# Substitutions in a minibinder against a pyridoxamine 5'-phosphate oxidase family protein

The target was a pyridoxamine 5'-phosphate oxidase family protein from Candidatus Saccharibacteria.

Target sequence: MISSMNHSTQALLYNNAYANLATVSPDGQPWNTPVFFAYADGAVYWWSPIAAQHSQNIEHNHRIFMTIYDSTAPEGHGVGLYCRGVAHQVVDSELTEAIAIYNSKAQQFQLTPSDCMGVAPTRLYTMPITEAWTNSEDSIDGYYIDIRKKIYLRD

Starting binder sequence: MTEREAKLETLRYILRKEVKKNNGDMEAFEELAKQSGKMSLDEVFAEVEKIAGKEFSEDLRDLLYIMFS

Co-folded model of the target and the binder:
């Protein structure tokens, strides 16, 4: 059963600055790095150097996973958003909209199209989210079971 | 070009934009950039702040660390 997004997971998408991005190198080595991200309409966006390990990994394996988690939450009160999808560079024809999404959240560095194309050493990346989960608990015969509950982020 | 060299060029690209934004001394920045490969990130940030005439916020410093450490 797919549950609608609650206020805590909405806050993670819109207020959390960083998502932890999991990528895999061509030889199967996992790589995990935080990226500053923006979210809109079922997709996440981030700006990164082309030469970054996660950017290079994505060019070889576009299937990635993303965890958004507030590590400042008190012990026992943690809520995370766990997402997967297929990542790619935002193509030139889609940059105007994607930059507007990124810039709506970014406060340190506002992007222009030239930062995301051509000779620039950086690109804007996106991951449309295909599946997402959040923390949940269930009880079986009086024992709590920590589970991840599937959620739907659009609508 | 090596991965390290490519990262340095990307860092220089970002820092160059920051110096320009704050009307900093671009000639001094380009001279610093020649030596940046032998410096720690903290050393580079300190020199760029002097050149730009503005201290980086902690958030900007953290972002750059995440990108380039």
């Amino acid at each position: 059963m797919i549950s609608s997004m609650n206020h805590s997971t909405q806050a993670l998408l819109y207020n959390n600055a960083y998502a932890n991005l999991a990528t895999v190198s061509p030889d199967g080595q996992p790589w995990n790095t935080p990226v500053f991200f923006a979210y809109a309409d079922g997709a996440v966006y981030w700006w990164s150097p082309i030469a970054a390990q996660h950017s290079q990994n994505i060019e070889h394996n576009h299937r990635i996973f993303m965890t958004i988690y507030d590590s400042t939450a008190p012990e026992g009160h943690g809520v995370g958003l766990y997402c997967r999808g297929v990542a790619h560079q935002v193509v030139d024809s889609e940059l105007t909209e994607a930059i507007a999404i990124y810039n709506s959240k970014a406060q340190q560095f506002q992007l222009t199209p030239s930062d995301c194309m051509g000779v620039a050493p950086t690109r804007l990346y996106t991951m449309p989210i295909t599946e997402a989960w959040t923390n949940s608990e269930d009880s079986i015969d009086g024992y709590y079971i920590d589970i991840r509950k599937k959620i739907y982020l659009r609508d | 070009m090596t991965e390290r060299e490519a990262k340095l060029e990307t860092l220089r690209y970002i820092l160059r934009k920051e110096v320009k934004k704050n009307n900093g001394d671009m000639e001094a920045f380009e001279e610093l950039a020649k030596q940046s490969g032998k410096m720690s990130l903290d050393e580079v940030f300190a020199e760029v702040e002097k050149i730009a005439g503005k201290e980086f916020s902690e958030d900007l410093r953290d972002l750059l660390y995440i990108m380039f450490s």

All structures and effects came from comparing computed models of the complex, not from measurement.

## The contact faces of helices 1 and 4

The first mutant changed binder leucine 63 to histidine, in helix 4, where the leucine had grazed the target's Tyr18 and Phe36. The substitution was predicted to be harmless, and the starting design remained the parent sequence. His63 hydrogen-bonded to target Tyr18 and packed against Phe36 and Phe109, but contacts lost by binder Lys17 and Phe68 may have offset this.

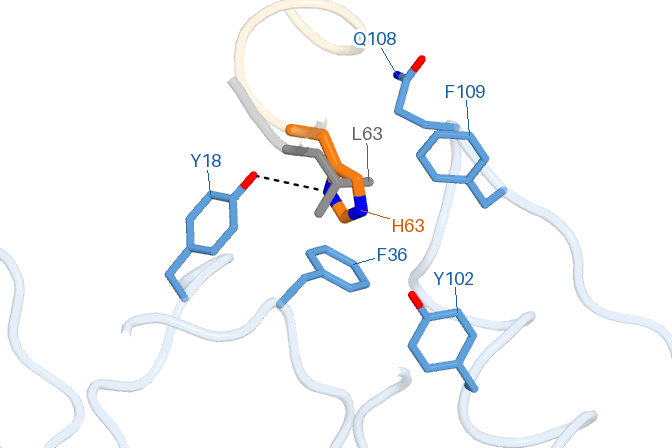
Leucine 63 to histidine near target Tyr18, Phe36 and Phe109, with the old side chain gray, the new one orange and target residues blue. Dashes in these pictures mark polar contacts in a single prediction; the discussion ignores those that don't recur across predictions.

In helix 1, changing alanine 6 to tyrosine replaced a residue that lightly touched target Ala51. Predicted affinity was lower, and the mutant was dropped. It had no reliable binding pose, possibly because the ring needed more room than the methyl group.

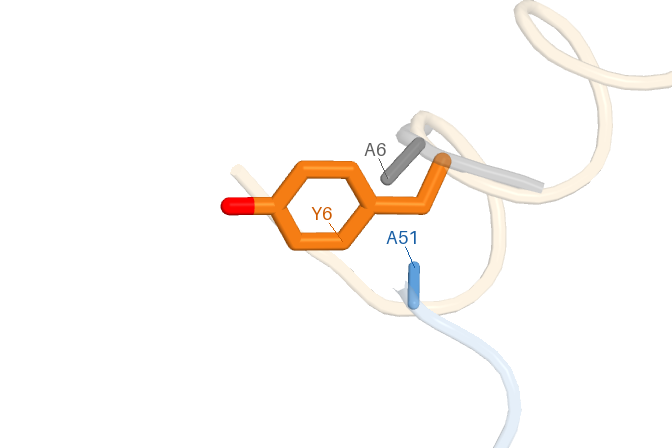
Alanine 6 to tyrosine beside target Ala51.

Binder lysine 17, which lay against target Phe109 and formed a salt bridge with Asp115, was changed to arginine. Predicted affinity was about the same, so the parent sequence stood. Arg17 kept both interactions and added a hydrogen bond to the backbone of target Gln110. Either positive side chain apparently served.

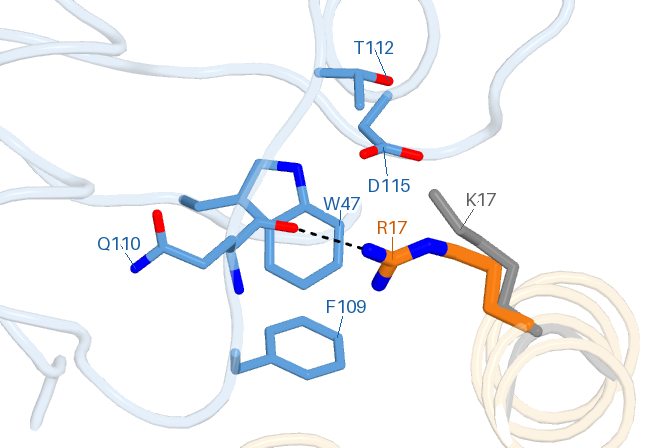
Lysine 17 to arginine near target Phe109, Gln110 and Asp115.

The substitution of isoleucine 14 to leucine altered a helix 1 residue packed against target Trp47 and Phe109. It gave a predicted gain and became the parent sequence. Leu14 kept only the Trp47 contact, while binder Leu63 and Leu64 now reached target Phe109. Moving the side-chain branch may have let helix 4 settle against that ring.

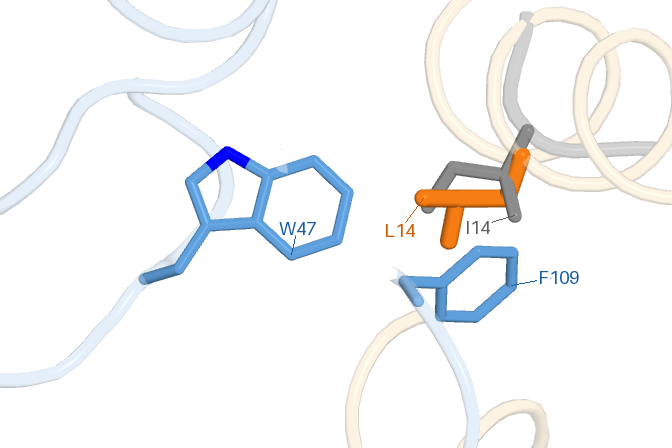
Isoleucine 14 to leucine beside target Trp47 and Phe109.

## Around the target's Pro121, Gln108 and Phe109

One mutant combined tyrosine 13 to arginine, lysine 20 to glutamate and isoleucine 66 to leucine. Binder Tyr13 had hydrogen-bonded to target Asp115 and rested on Ala120 and Pro121. Lys20 had no stable contact, and Ile66 touched target Tyr18 and Pro34. This was a much poorer predicted binder and was discarded. No dependable pose emerged, and the cause could not be assigned from this mutant alone.

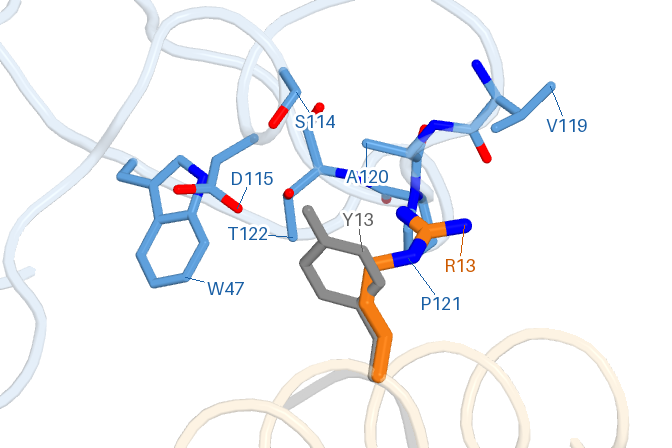
Tyrosine 13 to arginine near target Asp115, Ala120 and Pro121, with the mutant overlaid on the parent pose.

Glutamate 9 to tyrosine was paired with leucine 60 to asparagine. The glutamate had brushed target Pro121, while the leucine lay against Gln108 and Phe109. A large predicted loss ruled the pair out. The complex could not be modelled confidently, perhaps because a polar amide had replaced hydrophobic packing on target Phe109, although Tyr9 could also have contributed.

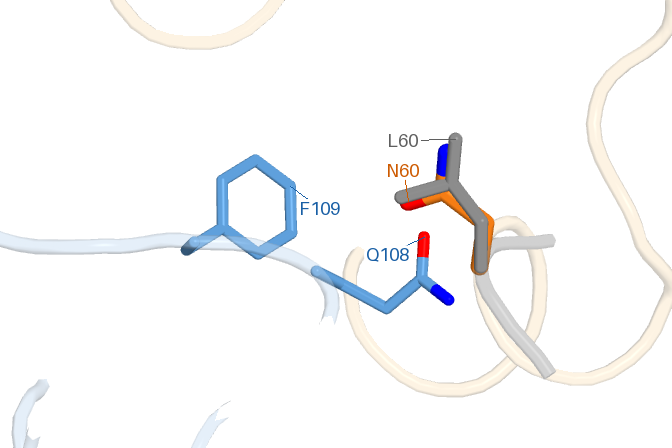
Leucine 60 to asparagine beside target Gln108 and Phe109.

Three substitutions fell together in helix 4: aspartate 59 to leucine, leucine 63 to methionine and methionine 67 to tyrosine. On the target, Asp59 had grazed Gln108, Leu63 had touched Tyr18, Gln108 and Phe109, and Met67 had met Trp47 and Pro49. The set was predicted to be harmless but was not adopted. Leu59 packed on target Gln108, Met63 retained Phe109, and Tyr67 kept Pro49 while hydrogen-bonding to the Trp47 backbone. The binder shifted and its Thr10 lost both proline contacts, so gains and losses may have cancelled.

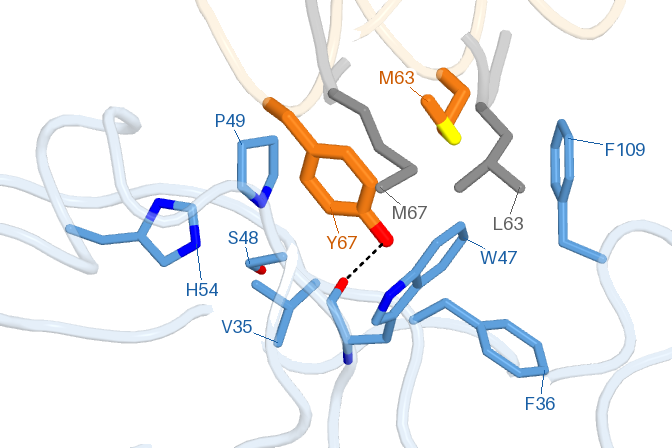
Methionine 67 to tyrosine and leucine 63 to methionine near target Trp47, Pro49 and Phe109.

Serine 57 to asparagine came with leucine 64 to lysine. The serine had scarcely reached target Gln108, whereas the leucine packed against Phe109. Predicted affinity was far lower, and neither was kept. There was no trustworthy pose. A charge in place of hydrophobic packing was a plausible cause, though it was not tested separately.

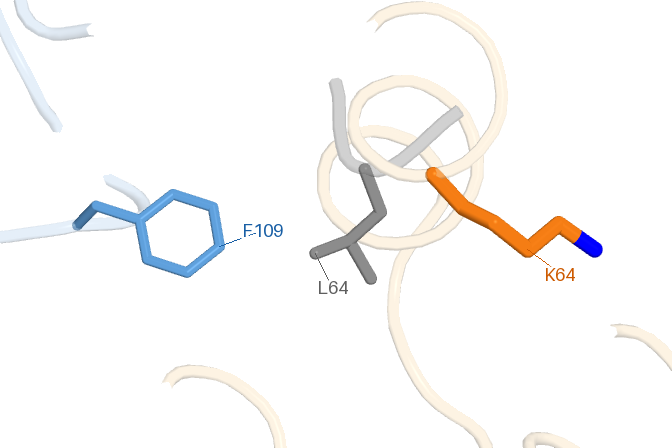
Leucine 64 to lysine beside target Phe109.

Another mutant changed glutamate 9 to arginine, serine 57 to valine and leucine 63 to asparagine. The first two had lightly touched target Pro121 and Gln108, respectively, and Leu63 had packed on target Tyr18, Gln108 and Phe109. Predicted affinity was essentially unchanged, leaving the parent sequence in place. In a shifted pose, Arg9 remained peripheral and Val57 had no lasting contact. Asn63 hydrogen-bonded to target Gln108 and still touched Phe109, suggesting that this position tolerated a polar group given a partner.

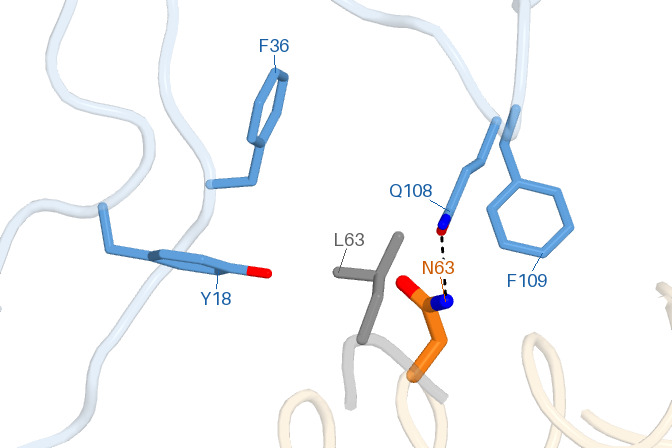
Leucine 63 to asparagine near target Tyr18, Gln108 and Phe109.

## Helix 1 facing the target's Asp115

Tyrosine 13 to arginine was then made alone, removing the ring that had bonded to target Asp115 and covered Ala120 and Pro121. It was predicted to be very harmful and was rejected. No convincing pose remained, so a positive charge near the aspartate was apparently insufficient in this parent sequence.

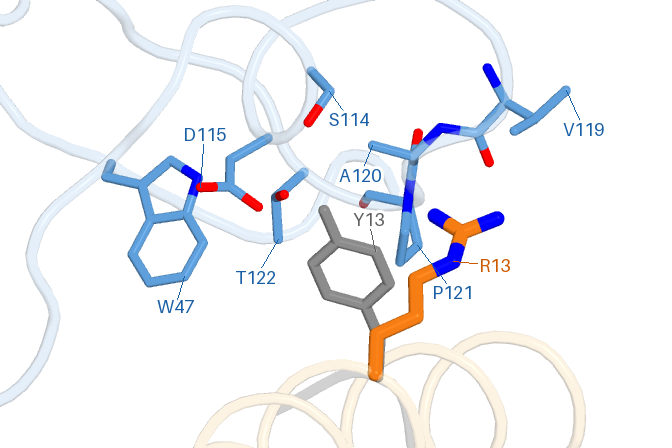
Tyrosine 13 to arginine near target Asp115, Ala120 and Pro121, superimposed on the parent pose.

Changing tyrosine 13 to histidine put a smaller ring in place of the same contacts. This too was a large predicted loss and was set aside. The pose was uncertain, and histidine may have been too short to span target Asp115 and Pro121.

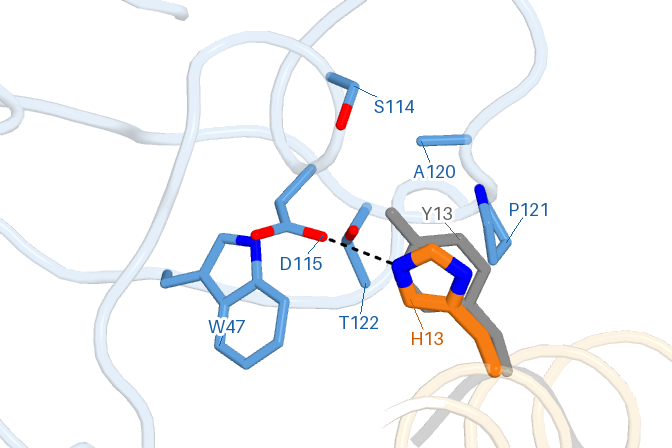
Tyrosine 13 to histidine near target Asp115, Ala120 and Pro121.

Tyrosine 13 to tryptophan was combined with lysine 17 to isoleucine and methionine 67 to tryptophan. Besides the Tyr13 contacts, this involved the lysine's packing on target Trp47 and Phe109, its salt bridge to Asp115, and the methionine's packing on Trp47 and Pro49. The mutant was a far poorer predicted binder and went no further. It lacked a credible pose, with the missing charge and added bulk both possible causes.

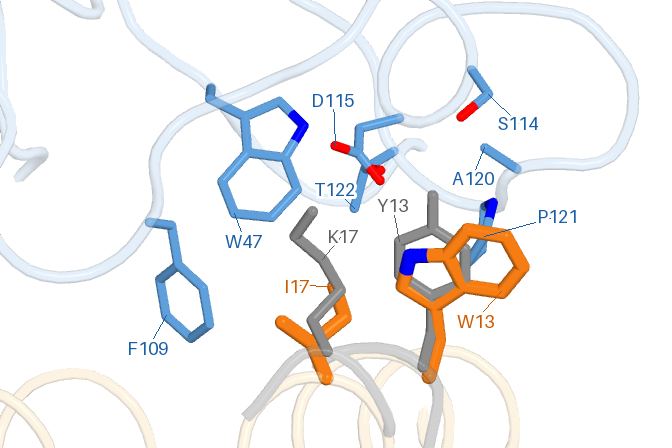
Tyrosine 13 to tryptophan and lysine 17 to isoleucine near target Trp47, Phe109, Asp115 and Pro121.

Tyrosine 13 to arginine, at the site facing target Asp115, Ala120 and Pro121, was also paired with glutamate 18 to tyrosine. The glutamate had only skimmed target Gln108 and Phe109. Predicted affinity was much higher, and this mutant became the parent sequence. The binder shifted, and Arg13 formed a salt bridge with target Asp115, hydrogen-bonded to the Ser114 backbone and packed on Ala120. The binder's new Tyr18 lay against target Gln108. Since Arg13 alone had been predicted to be harmful, this tyrosine probably supported a pose that suited the arginine, but it was never tested by itself.

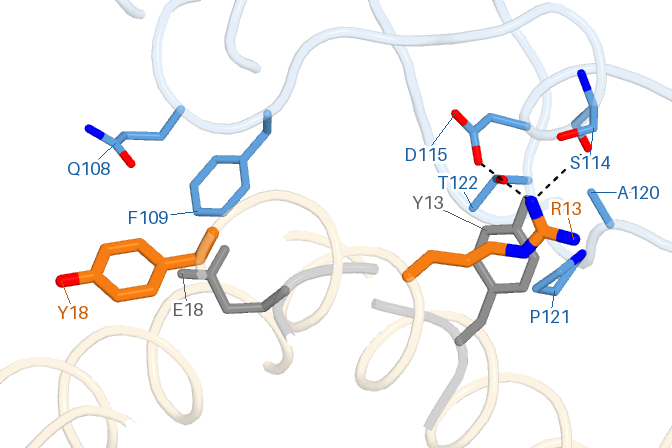
Tyrosine 13 to arginine and glutamate 18 to tyrosine near target Gln108, Ser114, Asp115 and Ala120.

The next mutant carried arginine 13 to lysine, lysine 17 to phenylalanine and phenylalanine 68 to alanine. Both basic residues had formed salt bridges with target Asp115 and hydrogen bonds to nearby backbone, while Phe68 had rested on target Pro49. The predicted loss was large, and the parent sequence was retained. No reliable pose was found, possibly because the polar network and the proline contact were disturbed together.

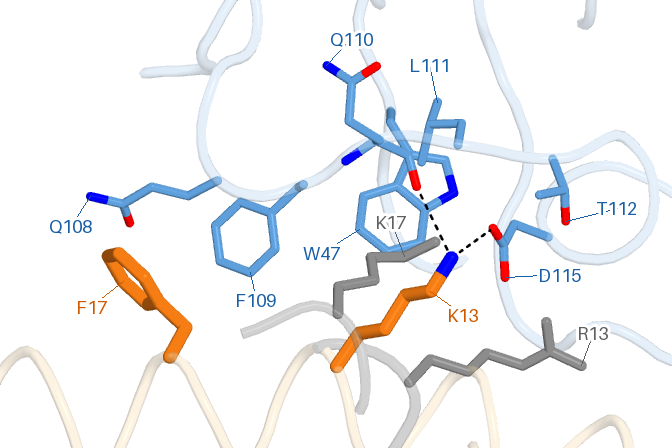
Arginine 13 to lysine and lysine 17 to phenylalanine near target Phe109, Gln110 and Asp115.

## Both helices around the target's Trp47

Changing methionine 67 to valine shortened a side chain packed against target Trp47 and Pro49. The substitution was predicted to be strongly harmful and was not kept. Val67 still touched both residues, so the contacts did not explain the result. Valine's shorter reach or weaker preference for helices may have mattered.

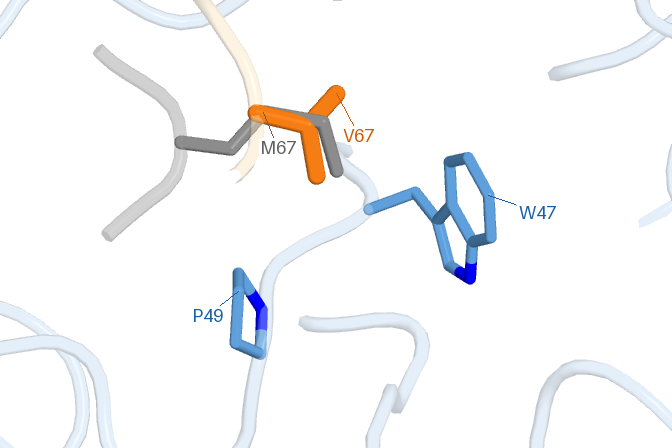
Methionine 67 to valine beside target Trp47 and Pro49.

Lysine 7 to phenylalanine, phenylalanine 56 to tyrosine and leucine 63 to phenylalanine were introduced together. Lys7 had made no steady contact, and the other two had packed on target Phe109. The mutant was a better predicted binder and became the parent sequence. Phe7 stayed off the target, Tyr56 kept its contact, and Phe63 reached target Phe36, Trp47 and Phe109. Binder Met67 also gained target Ser48 and Thr122. Filling the aromatic cluster was a likely reason for the gain, though no mutant isolated Phe63.

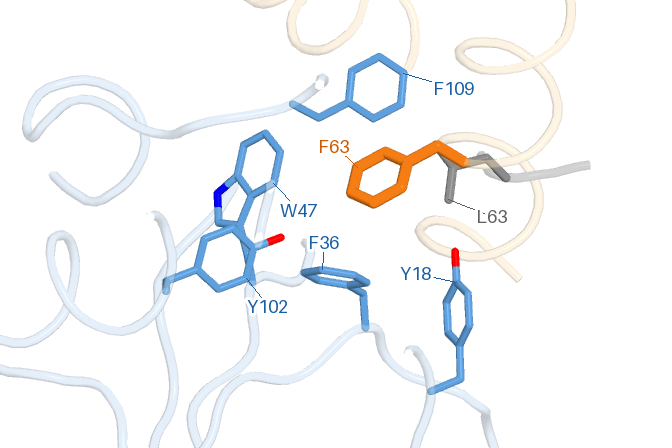
Leucine 63 to phenylalanine among target Phe36, Trp47 and Phe109.

Glutamate 9 to glutamine, arginine 13 to tryptophan and glycine 37 to serine formed another mutant. Glu9 had packed on target Pro121, Arg13 had engaged Ser114, Asp115 and Ala120, and Gly37 in helix 2 had no stable contact. Predicted affinity was lower, so the parent sequence was kept. Gln9 retained its contact and Ser37 made none. Trp13 hydrogen-bonded to target Asp115 and covered Val119, Ala120 and Pro121, but this packing may not have repaid the lost salt bridge and backbone bond.

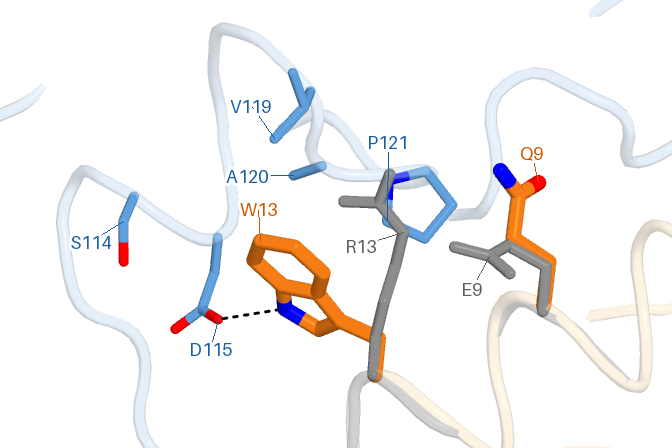
Arginine 13 to tryptophan and glutamate 9 to glutamine near target Asp115, Ala120 and Pro121, with the parent binder overlaid on the new pose.

## What the target wanted from a binder

The best design carried Phe7, Arg13, Leu14, Tyr18, Tyr56 and Phe63. Its interface was modelled with confidence, and its predicted affinity was far higher than that of the starting design.

Final binder sequence: MTEREAFLETLRRLLRKYVKKNNGDMEAFEELAKQSGKMSLDEVFAEVEKIAGKEYSEDLRDFLYIMFS

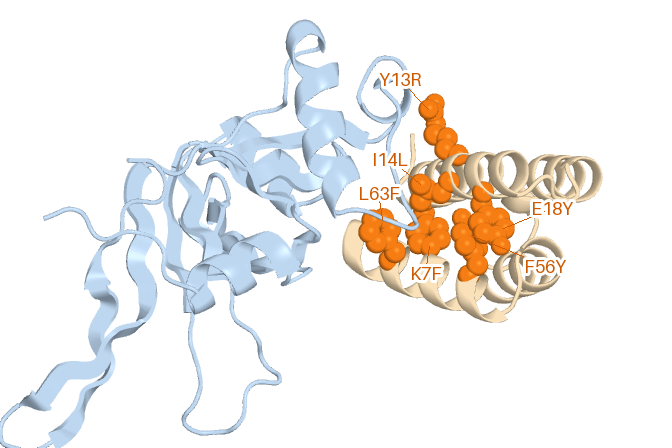
The final complex, with the target pale blue, the binder pale orange and side chains that differ from the start as orange spheres.

The predictions favored hydrophobic packing on the target's Phe36, Trp47 and Phe109, supplied by binder Leu14, Tyr56, Leu60 and Phe63, although position 63 also tolerated polar residues. Binder Ile66 covered target Tyr18 and Pro34, while Met67 and Phe68 covered Pro49. At target Asp115, the models favored a positive residue at binder position 17 and arginine at 13, the latter only alongside binder Tyr18. Without that partner, tyrosine was the preferred residue at 13.

The predictions argued against tyrosine at binder position 6, histidine at 13 and valine at 67. Less certainly, because these came with other substitutions, they also disfavored polar or charged residues at 60 and 64 and removal of the positive charge at 17.